Fitting a minibinder to a staphylococcal DUF402 protein

A tryptophan on one of the target's helices was the landmark of this site, lying beside an exposed β-strand edge. The target was a DUF402 domain-containing protein from Staphylococcus, possibly a single domain of it, and the binder was a 92-residue miniprotein. Every structure and binding outcome here was computed, and nothing was measured.

Target sequence: SRVIQVIVYFHSEYWFNVICMFREDGIYYYCNLSSPFVCDEEALKYIDYDLDIKVYPNGKYHLLDEDEYEQHMNQMNYPHDIDIILRRNVDILQQWIEQKKGPFAPDFIKVWKERYKKIRQY

Starting binder: DDDDDDDFEFVLFLYVRFDDDDDDDDDVTVTPTPDGVLVRYRRGGRSFEVFYEFGIDDAAVEAAVAVFELYFDKYFGRRRRRRPRVVVFRRR

Predicted starting complex, target first:
Amino acid sequence: SRVIQVIVYFHSEYWFNVICMFREDGIYYYCNLSSPFVCDEEALKYIDYDLDIKVYPNGKYHLLDEDEYEQHMNQMNYPHDIDIILRRNVDILQQWIEQKKGPFAPDFIKVWKERYKKIRQY
Amino acid sequence: DDDDDDDFEFVLFLYVRFDDDDDDDDDVTVTPTPDGVLVRYRRGGRSFEVFYEFGIDDAAVEAAVAVFELYFDKYFGRRRRRRPRVVVFRRR
């Protein structure tokens, strides 16, 4: 049967999450710009801003859906401060990708694969 | 209290197997291991194994898995989603 291995990176303060997906032609990263999680007594909530970075196995990356993001910003009257924060977090993501930091580091992937391999024996 | 858990990063390792049998199963198996928690369940014709470190709130894990499922459909299923949107996961 078909299987897919995935590593998902979340942070309580950064306005993004990173999905590392092991595909047949290599490793892809899907980075989504979102608000941090807000948790109240009834639910865990967040906002997905429809702005993404896709990283290809060769290391190149593209900022996606920027036109759609800008359209939604205008239609929803997002505060200007939200756009500033999102653009700053786009810059942070791009720096992490280029510097191979955090979830983009080869050691990060290797460590989590090894940890999972050990626990599967349970 | 939700403020106690907002200031950390966490990582999920997911192993997803595609099954032809779409029997949704309410049985969730939670297995503590020496290095973390292993959760197994089935949903939508898929079998999930989720591994994460100790100390992660169960609600946060559930939310993260649901977020992954939404983005999986976006990147592989090519479904269009109305954006922006508030995503809500009920705590139980």
């Amino acid at each position: 049967s078909r299987v897919i291995q995935v590593i998902v990176y979340f942070h309580s303060e950064y306005w993004f999450n990173v999905i590392c997906m092991f595909r047949e032609d290599g490793i892809y990263y899907y980075c989504n710009l979102s608000s941090p999680f807000v948790c109240d007594e009834e639910a865990l909530k967040y906002i997905d801003y429809d702005l993404d970075i896709k990283v290809y196995p060769n290391g190149k990356y593209h900022l996606l859906d920027e036109d759609e993001y800008e359209q939604h910003m205008n239609q929803m009257n997002y505060p200007h401060d939200i756009d500033i924060i999102l653009r700053r977090n786009v810059d942070i993501l791009q720096q992490w990708i280029e510097q191979k930091k955090g979830p983009f580091a080869p050691d990060f992937i290797k460590v989590w694969k090894e940890r999972y391999k050990k626990i599967r024996q349970y | 209290d939700d403020d106690d858990d907002d200031d950390f990063e966490f990582v999920l390792f997911l192993y997803v197997r595609f099954d032809d049998d779409d029997d949704d199963d309410d049985d969730v198996t939670v297995t503590p291991t020496p290095d973390g928690v292993l959760v197994r369940y089935r949903r939508g014709g898929r079998s999930f194994e989720v591994f994460y470190e100790f100390g992660i709130d169960d609600a946060a894990v559930e939310a993260a898995v649901a977020v992954f499922e939404l983005y999986f459909d976006k990147y592989f299923g090519r479904r269009r989603r109305r954006r922006p949107r508030v995503v809500v996961f009920r705590r139980r």

The binder's first strand paired with the target's R2 to S12 stretch, and its sheet covered the helix bearing that tryptophan, W112. Its own helix lay across the target's sheet, while its last strand ran along target L44 to D48. Each mutant was compared with the template, the best design so far. All mutations were in the binder.

F68W was predicted to weaken binding sharply. The phenylalanine, on the binder's helix, had rested against target V6, V8 and I19, and the mutant had no reliable docked structure. The larger indole may not have fitted this hydrophobic patch.

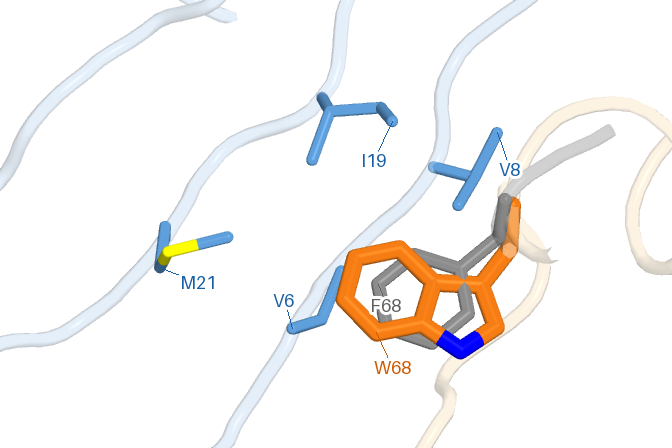
F68W near target V6, V8, I19 and M21, with the old side chain gray, the new one orange and target residues blue. Here and below, any dashes link polar atoms that lie close in one sampled model; the discussion ignores those that don't recur across predictions.

A64I, one helical turn away, also brought a large predicted loss. Alanine had sat against target F10, and with isoleucine the complex could not be modelled confidently. A branched side chain probably needed more room than was available.

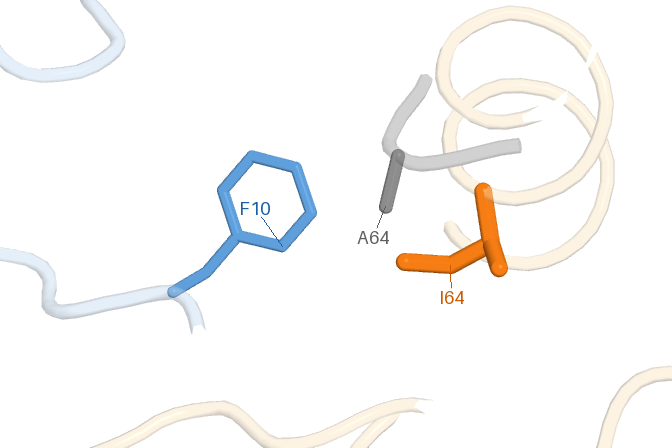
A64I, laid onto the earlier design's pose, beside target F10.

Predicted binding fell steeply with L38F+A60V. Binder L38, on a strand, had touched target I119, while helical A60 had only grazed target L44. Both mutations added bulk, but without a dependable pose neither could be singled out.

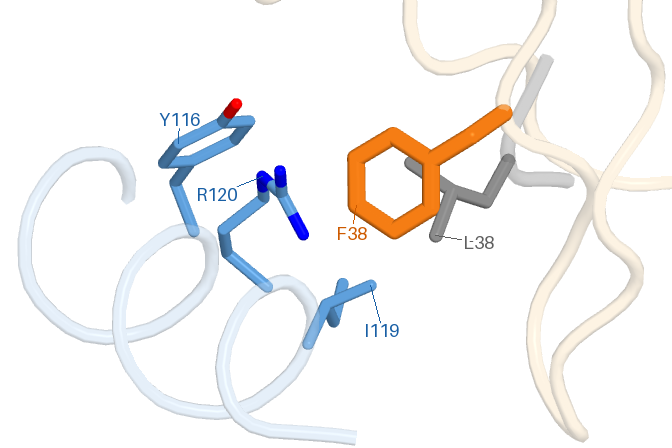
L38F with target Y116, I119 and R120.

D6A+L12V was predicted to bind far more weakly. The binder's loop residue D6 had hardly reached target S12 and E13, whereas L12 had paired backbones with target V8. Valine normally suits strands, so those contacts did not explain why the docking became uncertain.

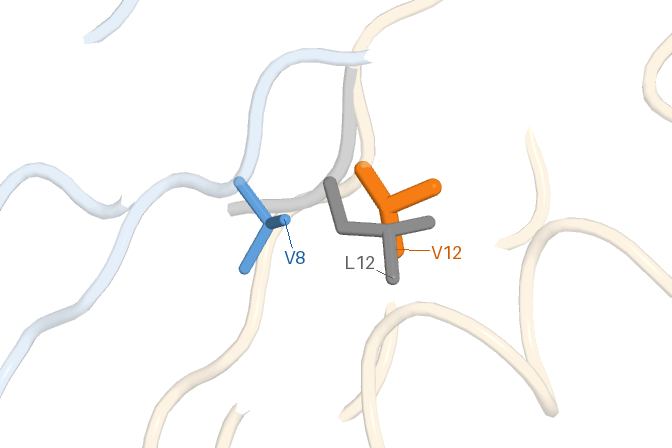
L12V opposite target V8.

F72I greatly weakened predicted binding. Phenylalanine had reached from the helix to target I4 and M21, but isoleucine made no consistent contact. Binder Y71 also lost its hydrogen bond to target D48, and F68 its contact with target I19, suggesting that the helix had settled differently.

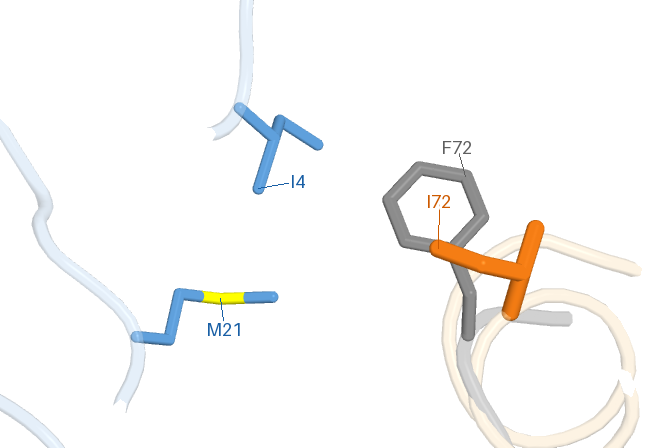
F72I near target I4 and M21.

For L14I+F51E, the prediction was much weaker binding and no trustworthy pose. Binder L14 had paired with target V6 and touched V8, while F51 had covered target W112, R115 and I119. A carboxylate on that largely nonpolar surface was a plausible cause, though it was not tested alone.

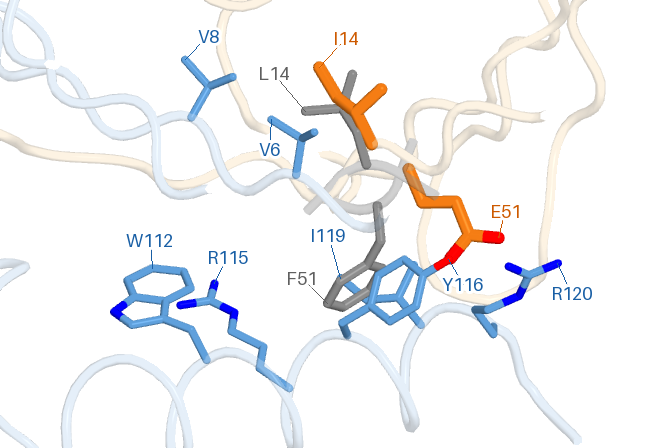
L14I+F51E with target V6, V8, W112, R115 and I119.

R91K was predicted to strengthen binding and became the template. Near the binder's C-terminus, lysine kept arginine's backbone hydrogen bonds to target D40 and E42, and touched E41 in place of C39 and A43. Binder R80 gained salt bridges to target D65 and E68, although F68 lost some packing. Either side chain's positive charge suited the acidic loop, so the benefit may have come from small rearrangements.

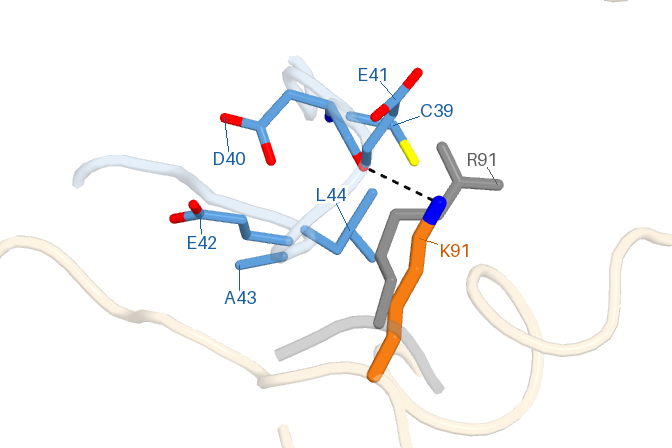
R91K beside target D40, E41 and E42.

Adding A60L+Y75L strengthened predicted binding again, and both mutations were carried forward. Where alanine had scarcely reached, L60 met target F37 and L44. Further along the helix, L75 kept tyrosine's contact with target Y30 and added M21. Better hydrophobic coverage probably helped, but each leucine's share was unknown.

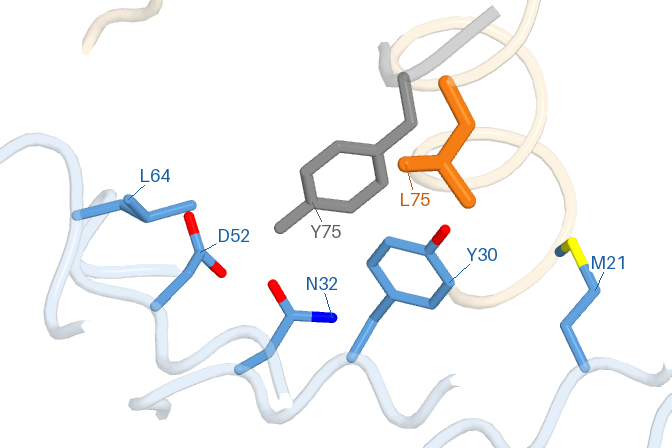
Y75L with target M21, Y30, N32 and D52.

V86Y left predicted binding about the same and was not kept. On the binder's last strand, valine had touched target I47, and tyrosine reached K45 as well. The ring apparently had room but offered no net benefit.

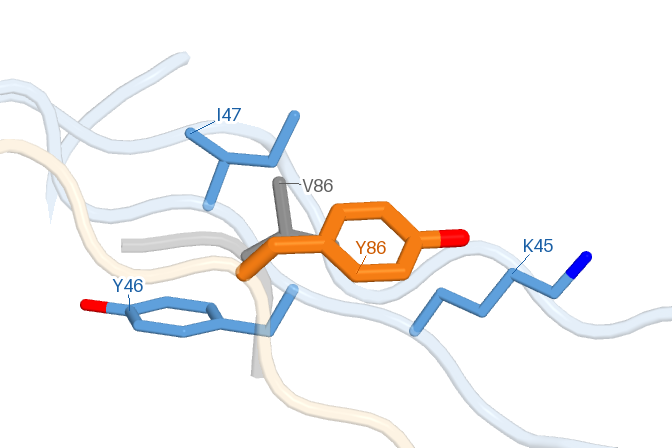
V86Y alongside target K45, Y46 and I47.

Y15R likewise made little predicted difference, so the template stood. From the first strand, arginine preserved tyrosine's contacts with target V3, Q5 and Y116. Its long chain seemed an adequate substitute, despite bringing a like charge near target R120.

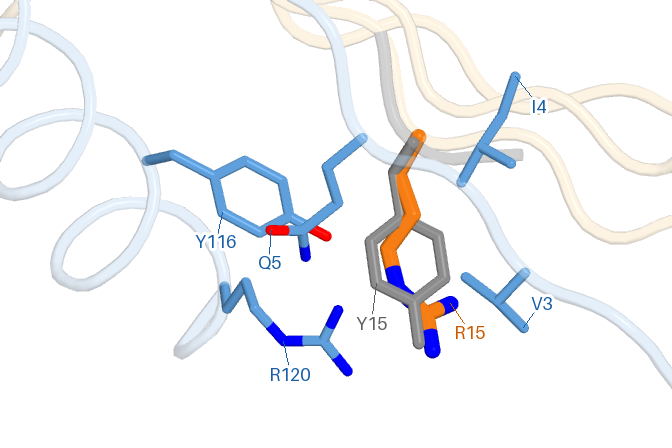
Y15R among target V3, Q5, Y116 and R120.

D35E+P84I was predicted to weaken binding substantially. Both sat in binder loops. Glutamate retained the salt bridge to target R115 but lost a backbone hydrogen bond to it, while isoleucine kept proline's contact with target Y78 and exchanged H72 for Y49. Either could have disturbed a loop's shape.

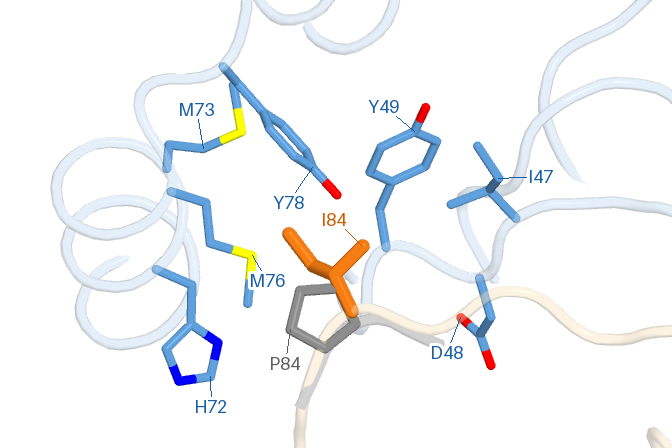
P84I near target Y49, H72 and Y78.

With R83A, predicted binding dropped markedly. This loop arginine had lain against target H72 and made backbone hydrogen bonds with D50 and H72. Alanine only brushed them, suggesting that the long side chain had helped seat the loop.

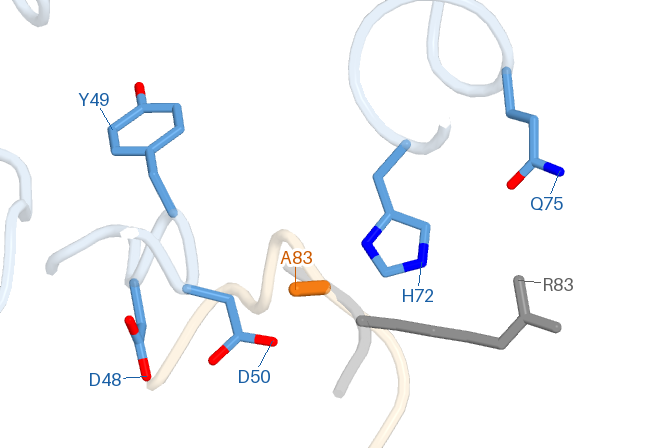
R83A beside target D50 and H72.

Y71K was roughly neutral for predicted binding and was set aside. Tyrosine had extended from the helix to target I19, Y30, N32 and D52. Lysine still touched I19 and N32 and formed a salt bridge with D48, which perhaps offset the lost ring packing.

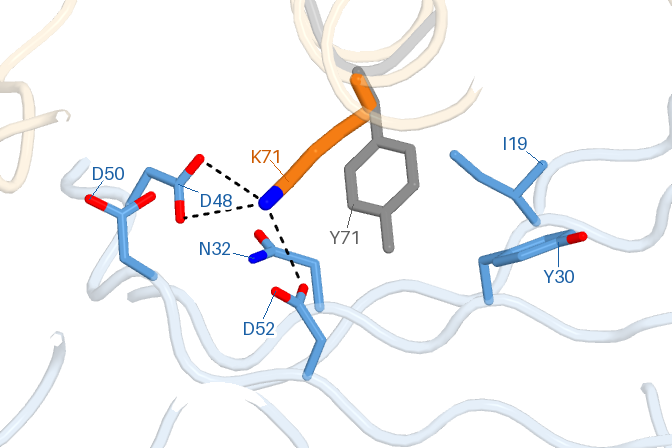
Y71K with target I19, Y30, N32, D48 and D52.

A severe predicted loss followed F10D+F51L. Binder F10 had both paired with and leaned on the target's own F10, while F51 had covered target W112, R115, Y116 and I119. No convincing complex emerged. Aspartate suits strands poorly and leucine offers less surface than phenylalanine, so either might have been responsible.

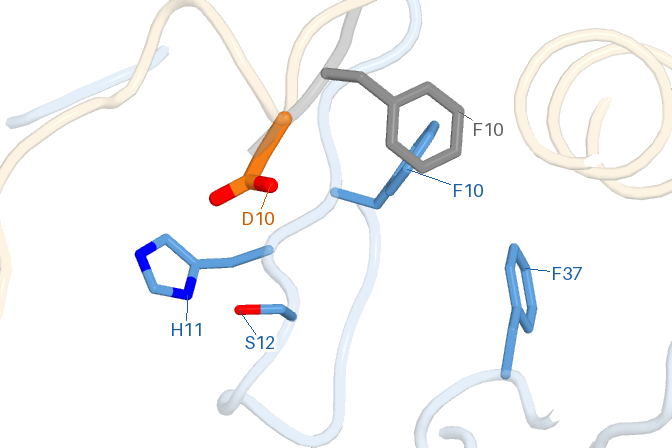
F10D near target F10, H11, S12 and F37.

F10Y+R82N was predicted to weaken binding. Tyrosine preserved the pairing and packing with target F10. In the binder's loop, asparagine largely gave up arginine's contact with target D50 and its backbone hydrogen bond to H72, and binder D35 lost its salt bridge to target R115. This pointed toward R82N without isolating it.

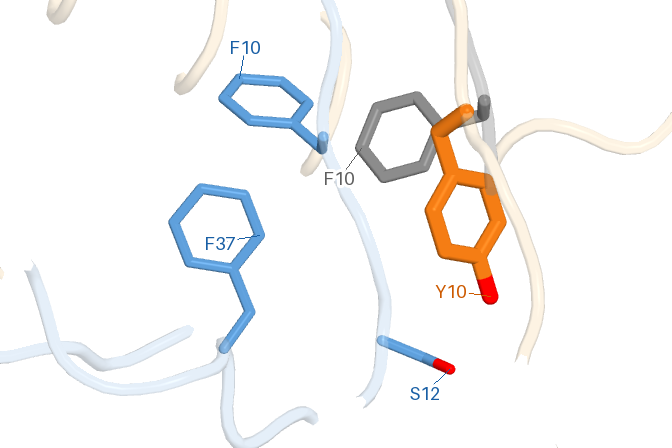
F10Y beside target F10, S12 and F37.

F72E+V88F came out far weaker in predicted binding, with no credible pose. In this template, binder F72 had no lasting target contact and V88 only skimmed target A43, L44 and K45. Those contacts gave no explanation, though glutamate might have disrupted packing within the binder.

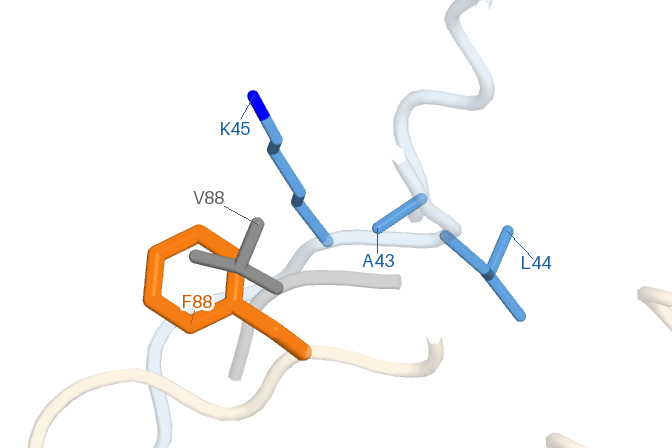
V88F near target A43, L44 and K45.

F18M+F68Y, too, was predicted to weaken binding heavily and could not be docked with confidence. Binder F18 had closed the first strand against target R2 and I4, and F68 had touched target V6 and V8. As with F68W, a larger, more polar ring may have fitted badly, but methionine could also have contributed.

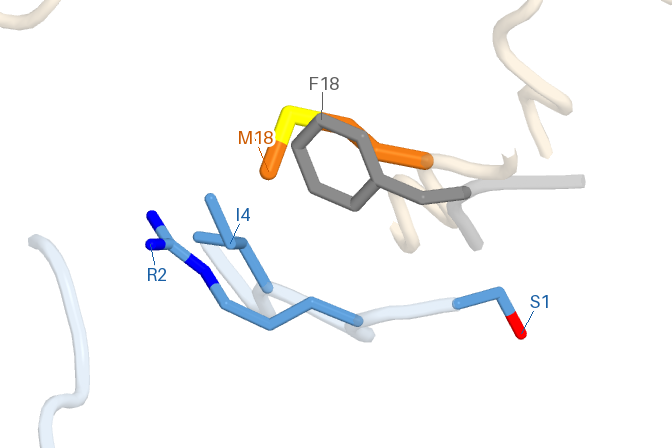
F18M with target S1, R2 and I4.

Y15F produced a large predicted drop in binding. Phenylalanine kept tyrosine's contacts with target Q5 and Y116 but lost V3, and binder D35 let go of target R115. Since arginine had been tolerated here, reach or a polar tip may have mattered more than the ring.

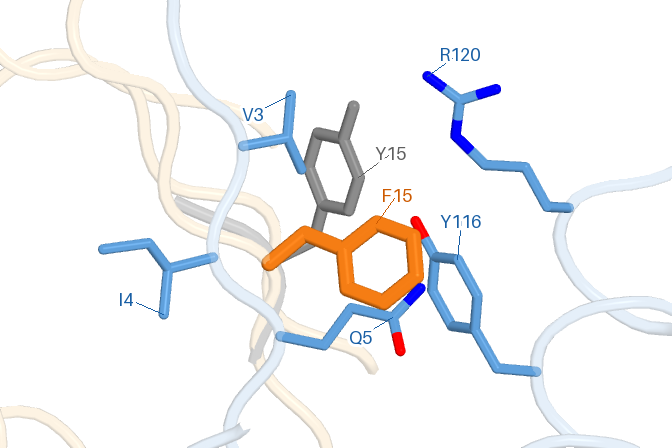
Y15F among target V3, Q5, Y116 and R120.

The best design was therefore A60L+Y75L+R91K. It had a confidently modelled interface and was predicted to bind much more strongly than the start.

Final binder: DDDDDDDFEFVLFLYVRFDDDDDDDDDVTVTPTPDGVLVRYRRGGRSFEVFYEFGIDDALVEAAVAVFELYFDKLFGRRRRRRPRVVVFRKR

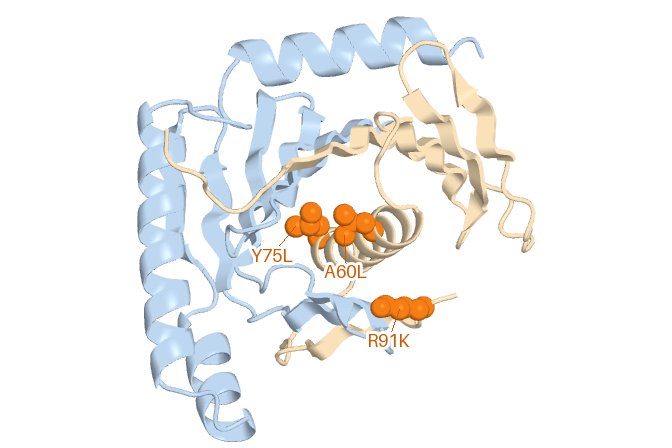
The final complex, with the target pale blue, the binder pale orange and the side chains that differ from the start as orange spheres.

For this target, the predictions favored a binder paired along both strand edges, with hydrophobic side chains covering the neighboring surfaces. Binder F13 and F51 lay over target W112 and Y116, and D35 and E53 met the charge of R115. The binder's helix did best with a small residue at 64, phenylalanines at 68 and 72, and leucines together at 60 and 75, reaching target F37, L44, M21 and Y30.

On the polar side, the predictions favored lysine at binder position 91 by the acidic loop, arginine at 83 and probably 82, and a long, polar-tipped residue at 15. Position 71 accepted tyrosine or lysine, and 86 valine or tyrosine. They argued against extra bulk at 64 or 68, shortening 83 and removing the polar tip at 15. Acidic replacements for the phenylalanines at 10, 51 and 72 also looked best avoided, though each was tried only alongside another mutation.